How does a small protein hold a surface that mixes aromatic rings with charges of both signs? Rings favor nonpolar company, while charged and polar groups need partners to replace the water they lose. The target here is a 3-keto-disaccharide hydrolase domain-containing protein from Alteromonadaceae.

Target sequence: MQVKRLIIASLCIVFANSALAHNKDNQWTSIFDGKSLDGWTPKFAGYPLGENYKNTFRVQDGYLMTNYDQYKKFNFEFGHLFYKTPYSHYKLKSTYRFLEQQLPGYRNAWKNNGFMIHSQPPESMGLEQRFPTSIEVQLLGANQDTEARPTGNFCTPGCHVYMNNQLIEKHCIKSTSATYKGDQWVTVEIEVRGNQVIKHLINGEHVLEYNRPILDEKSQHLAKYYGGNEMKSGYIAIQAENSTIQFKSIELMVLAE

Starting binder, 94 residues: VKDLEFVVTVKYGDLTLTIELKDGKLTVTNQDGDSVTFDATDEAKENEDSGNPAIVKDGKATVGVPTDDDEFLIVDVTKNEDGEAEVDLEIANL

All structures and binding outcomes here are computer predictions, not measurements. Each round makes replacements in the reference, the best binder so far.

## Round 1

Do D88W and L94F leave predicted binding better or worse than the reference? Worse. Binder Trp88 loses aspartate's salt bridge to target Lys218, while Phe94 keeps leucine's contact with target Ala109 and adds Asn108. Binder Glu48 and Asp49 also lose backbone hydrogen bonds to target Arg107. The losses may outweigh the added packing, but neither replacement is tested alone.

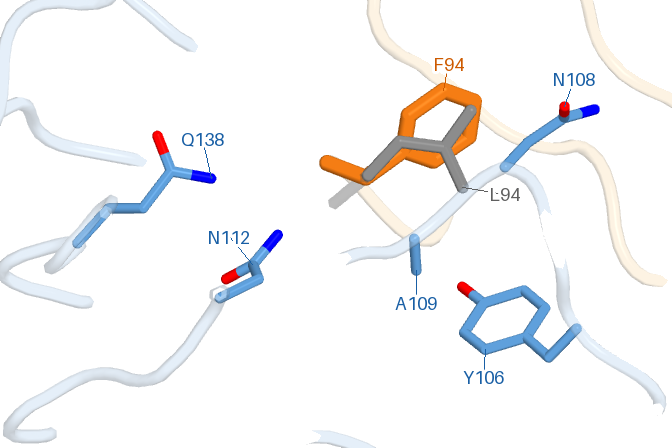
L94F near target Asn108 and Ala109, with the old side chain gray, the new one orange and target residues blue. Throughout, dashed lines are the polar contacts of just the one model drawn; only those that persist from model to model count as bonds in the text.

## Round 2

Do E46W and A54E bring about stronger predicted binding? No, it weakens. Binder Glu46 pairs with target Arg107; tryptophan lies against target Gly105 and Tyr106 but cannot supply that charge. Binder position 54 loses its faint contact with target Phe76. Weaker anchoring to the Arg107 loop is one plausible cause.

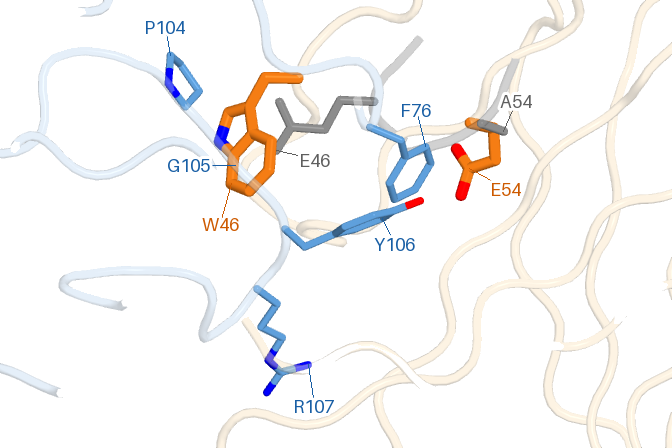
E46W and A54E beside target Phe76, Gly105, Tyr106 and Arg107.

## Round 3

Should the K45Q variant be expected to bind worse than the reference? No, it should bind better. Neither lysine nor glutamine at this binder strand position touches the target steadily, and binder Glu43 loses contact with target Lys73, so the contacts do not explain the gain. K45Q joins the reference.

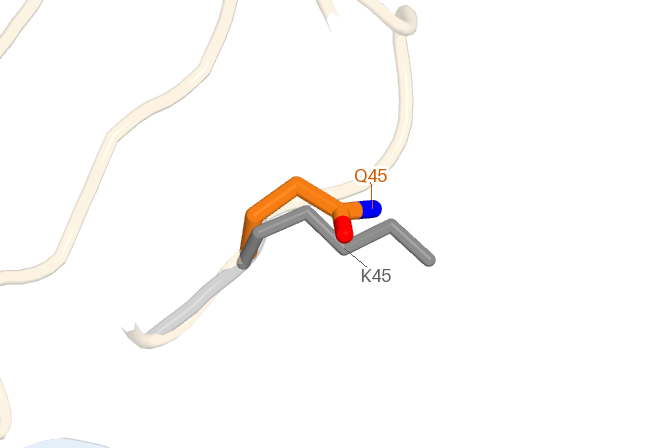
K45Q, with no target residue close enough to draw.

## Round 4

Is the D76Y variant predicted to be worse at binding? Yes, far worse. Binder Asp76, on a strand, forms a salt bridge with target Arg130. Tyrosine packs and hydrogen-bonds there but is neutral, and binder Glu90 loses its own bridge to Arg130. This arginine seems to favor closely placed carboxylates over a bulky ring.

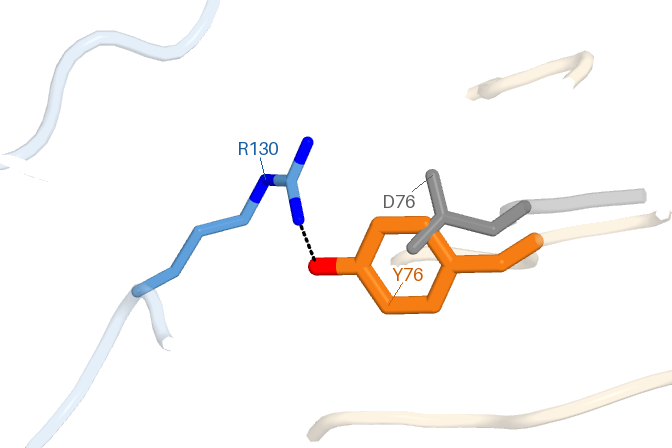
D76Y beside target Arg130.

## Round 5

With D88Y and A92L, is predicted binding better, worse or the same? Worse. Binder Tyr88 gives up the salt bridge to target Lys218. Leu92 keeps alanine's contact with target Phe131 and also reaches Phe78. Extra nonpolar contact does not rescue the pair, and either replacement could be responsible.

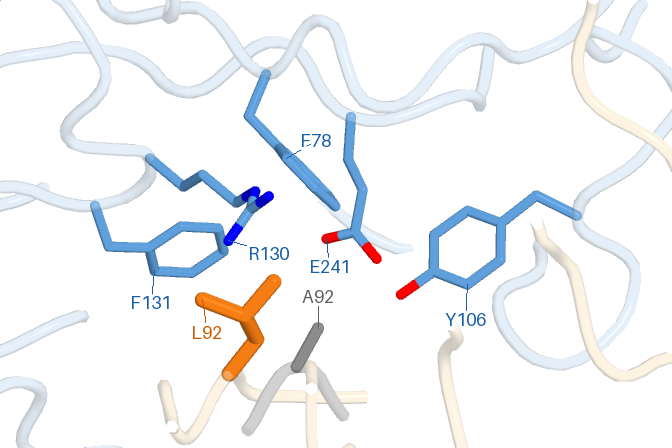
A92L near target Phe78 and Phe131.

## Round 6

Where do D49S and D88Q leave predicted binding? About equal, so the reference stands. Binder loop position 49 only grazes target Arg107, before and after. Gln88 loses the bridge to target Lys218, which suggests that this bridge is dispensable. The earlier setbacks may instead reflect aromatic bulk at 88 or the accompanying replacements.

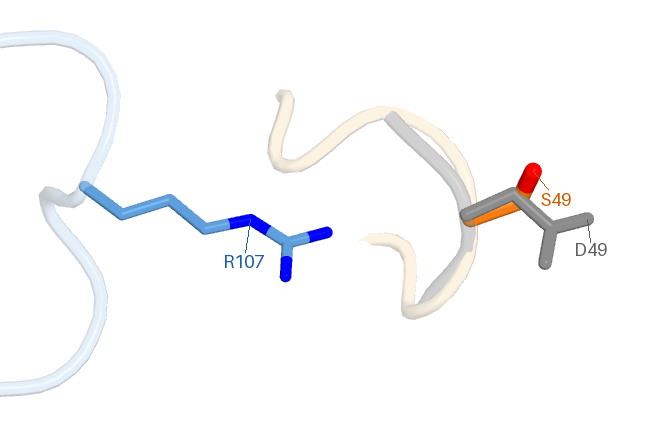
D49S near target Arg107.

## Round 7

Does S50F strengthen predicted binding? No, it matches the reference, which stays. Binder Ser50, in a loop, brushes target Arg107 and Asn108, and phenylalanine brushes only Asn108. A large ring probably offers little without a surface to settle against.

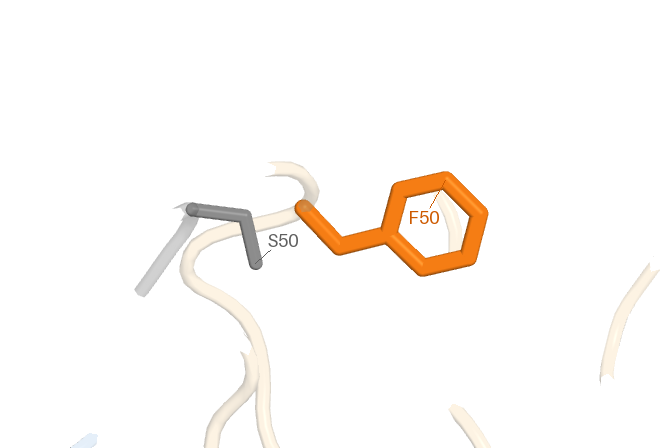
S50F, with no target residue close enough to draw.

## Round 8

In choosing what to keep, should we expect E90P to bind worse? Yes, far worse than the reference. Binder Glu90 packs against target Arg130 and Phe131 and forms a salt bridge with the arginine. Proline retains only the Phe131 contact. The missing charge probably matters, and proline, lacking a backbone NH, may also distort the binder's strand.

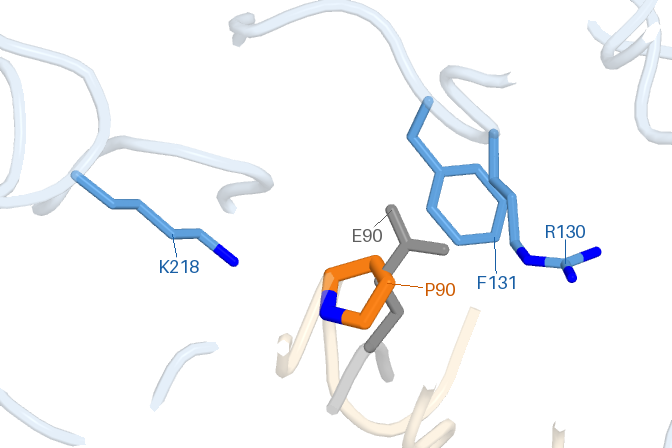
E90P near target Arg130, Phe131 and Lys218.

## Round 9

Is the variant with F72D and A92G a poorer binder in the model? Yes, it is poorer. Binder Phe72 rests against target Tyr106 and Asn108, whereas aspartate offers just a hydrogen bond to Tyr106. Gly92 nearly loses alanine's contact with target Phe131. Both remove nonpolar surface, a likely cost, though their shares are unknown.

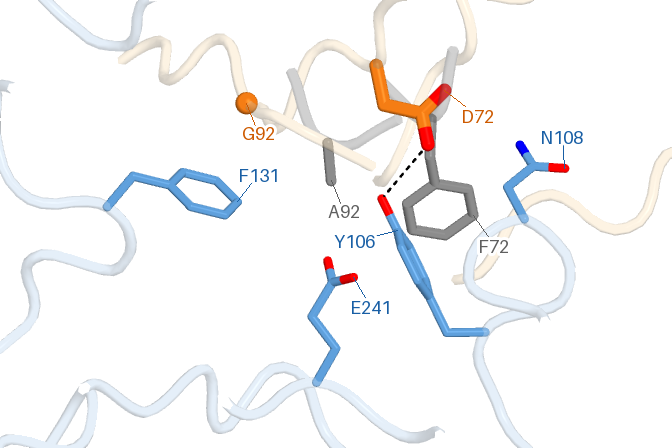
F72D and A92G near target Tyr106, Asn108 and Phe131.

## Round 10

How do D76E and N93L compare in predicted binding: better, worse or the same? Worse. Binder Glu76 preserves the salt bridge to target Arg130. Leu93 loses asparagine's backbone hydrogen bond to target Asn112 and lies against Glu136 and Cys155. A nonpolar group beside a carboxylate may be unfavorable, but the longer acid at 76 could also contribute.

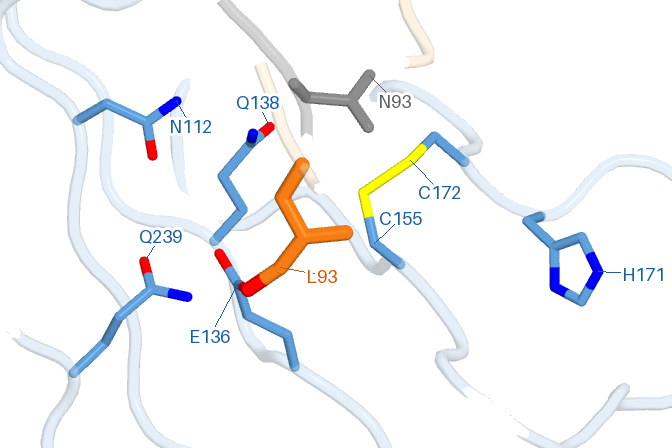
N93L among target Asn112, Glu136, Gln138 and Cys155.

## Round 11

Do A54V and E90F make the modelled binding better or worse? Far worse. Binder Val54 loses alanine's light touch on target Phe76. Phe90, like proline, keeps contact with target Phe131 but abandons Arg130. The repeated loss points to the glutamate's importance, although A54V may add to it.

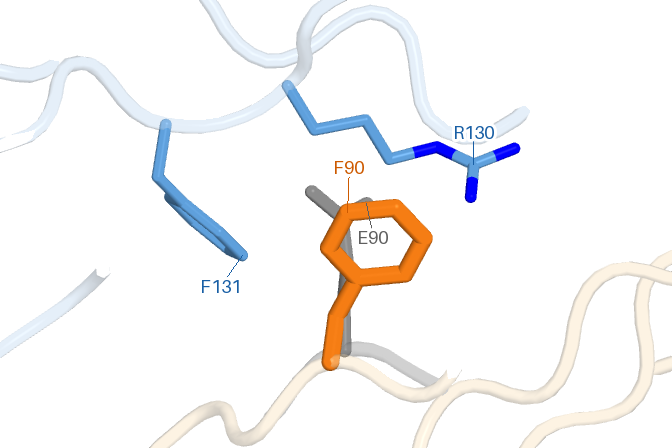
E90F beside target Arg130 and Phe131.

## Round 12

Do I55Q and N93S yield stronger predicted binding? Yes, stronger binding is predicted. Binder Gln55 packs against target Phe76, as isoleucine does. Ser93 keeps the backbone hydrogen bond to target Asn112 and, relative to the reference, adds hydrogen bonds to Glu136 and Gln138. A small hydroxyl seems well suited to this polar pocket, though the credit cannot be divided. Both replacements join the reference.

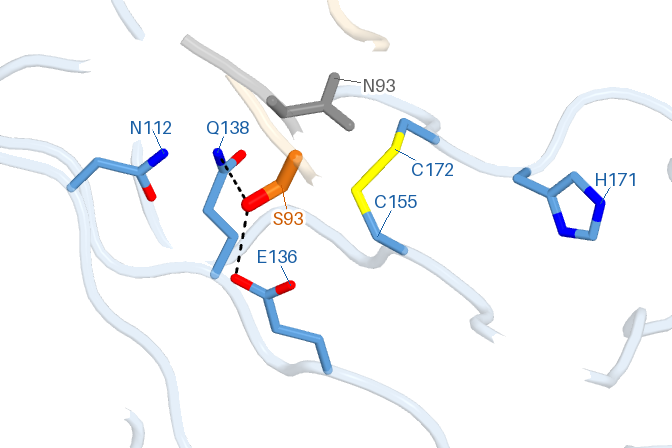
N93S among target Asn112, Glu136, Gln138 and Cys155.

## Round 13

Should A44I with S93E be expected to bind worse than the reference? Yes, far worse. In a binder loop, Ile44 keeps alanine's contacts and adds packing against target Lys73 and Gly105. Glu93 loses serine's hydrogen bonds to target Glu136 and Gln138 and brings negative charge near Glu136 and Glu241. Repulsion is a likely cause, but binder Glu46 also loses its bridge to target Arg107.

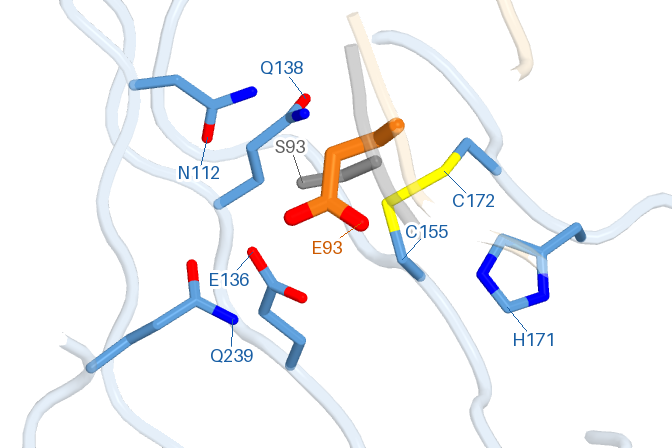
S93E near target Asn112, Glu136 and Gln138.

## Round 14

Is the D69N variant predicted to bind worse? No, it is equivalent, and the reference stays. Binder Asp69, in a loop, has no steady target contact. Asparagine touches target Lys170, while binder Asp68 and Asp70 lose their salt bridges to it. These changes may cancel, or simply matter little.

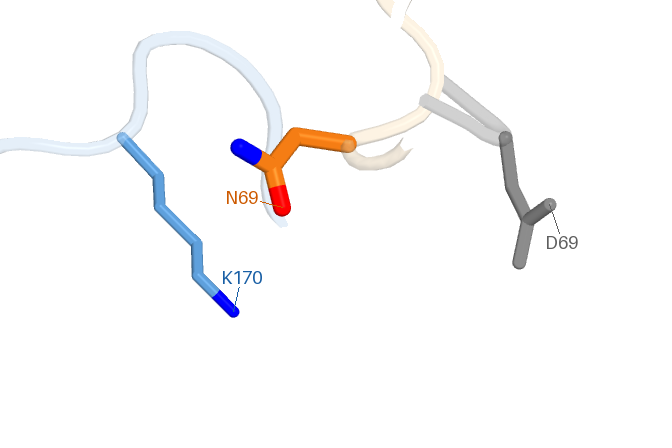
D69N near target Lys170, with the old binder laid onto the new pose.

## Round 15

Is S93E alone predicted to be better, worse or the same? Worse. Binder Glu93 still packs against target Gln138 and Cys155, but loses serine's hydrogen bonds and again sits near target Glu136 and Glu241. This replacement is therefore costly by itself, probably because it puts an acid among acids.

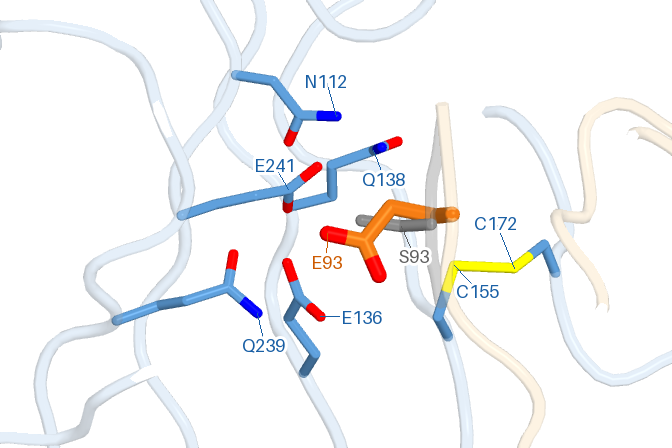
S93E near target Glu136, Gln138, Cys155 and Glu241.

## What the target wants

The best design carries K45Q, I55Q and N93S and is predicted to bind far better than the start.

Its sequence: VKDLEFVVTVKYGDLTLTIELKDGKLTVTNQDGDSVTFDATDEAQENEDSGNPAQVKDGKATVGVPTDDDEFLIVDVTKNEDGEAEVDLEIASL

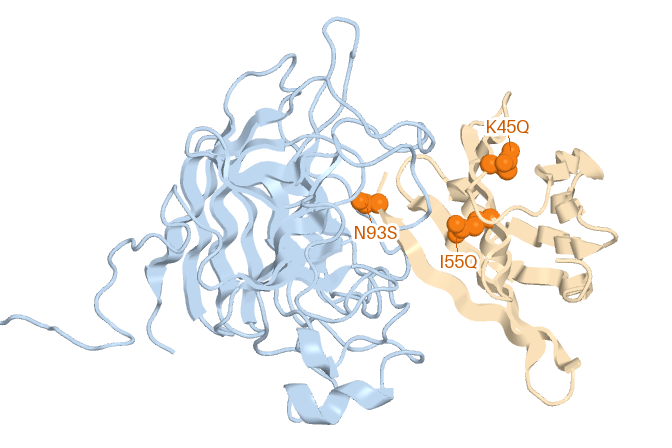
The final complex, with the target pale blue, the binder pale orange and side chains that differ from the start as orange spheres.

The predictions favor acids at binder positions 76 and 90, facing target Arg130, and a small polar side chain at 93, where serine meets target Glu136 and Gln138. Paired replacements more tentatively support keeping binder Glu46 for target Arg107, Phe72 for Tyr106 and Ala92 for Phe131. Binder Pro53 and Ile74 cover target phenylalanines but are never varied. Glutamine is favored at 45, for unclear reasons, and fits at 55.

The binder's replacements at 49, 50 and 69, and glutamine at 88, appear roughly neutral. The predictions argue against an acid at 93, against losing the charges around target Arg130, and against adding bulk merely to gain contact.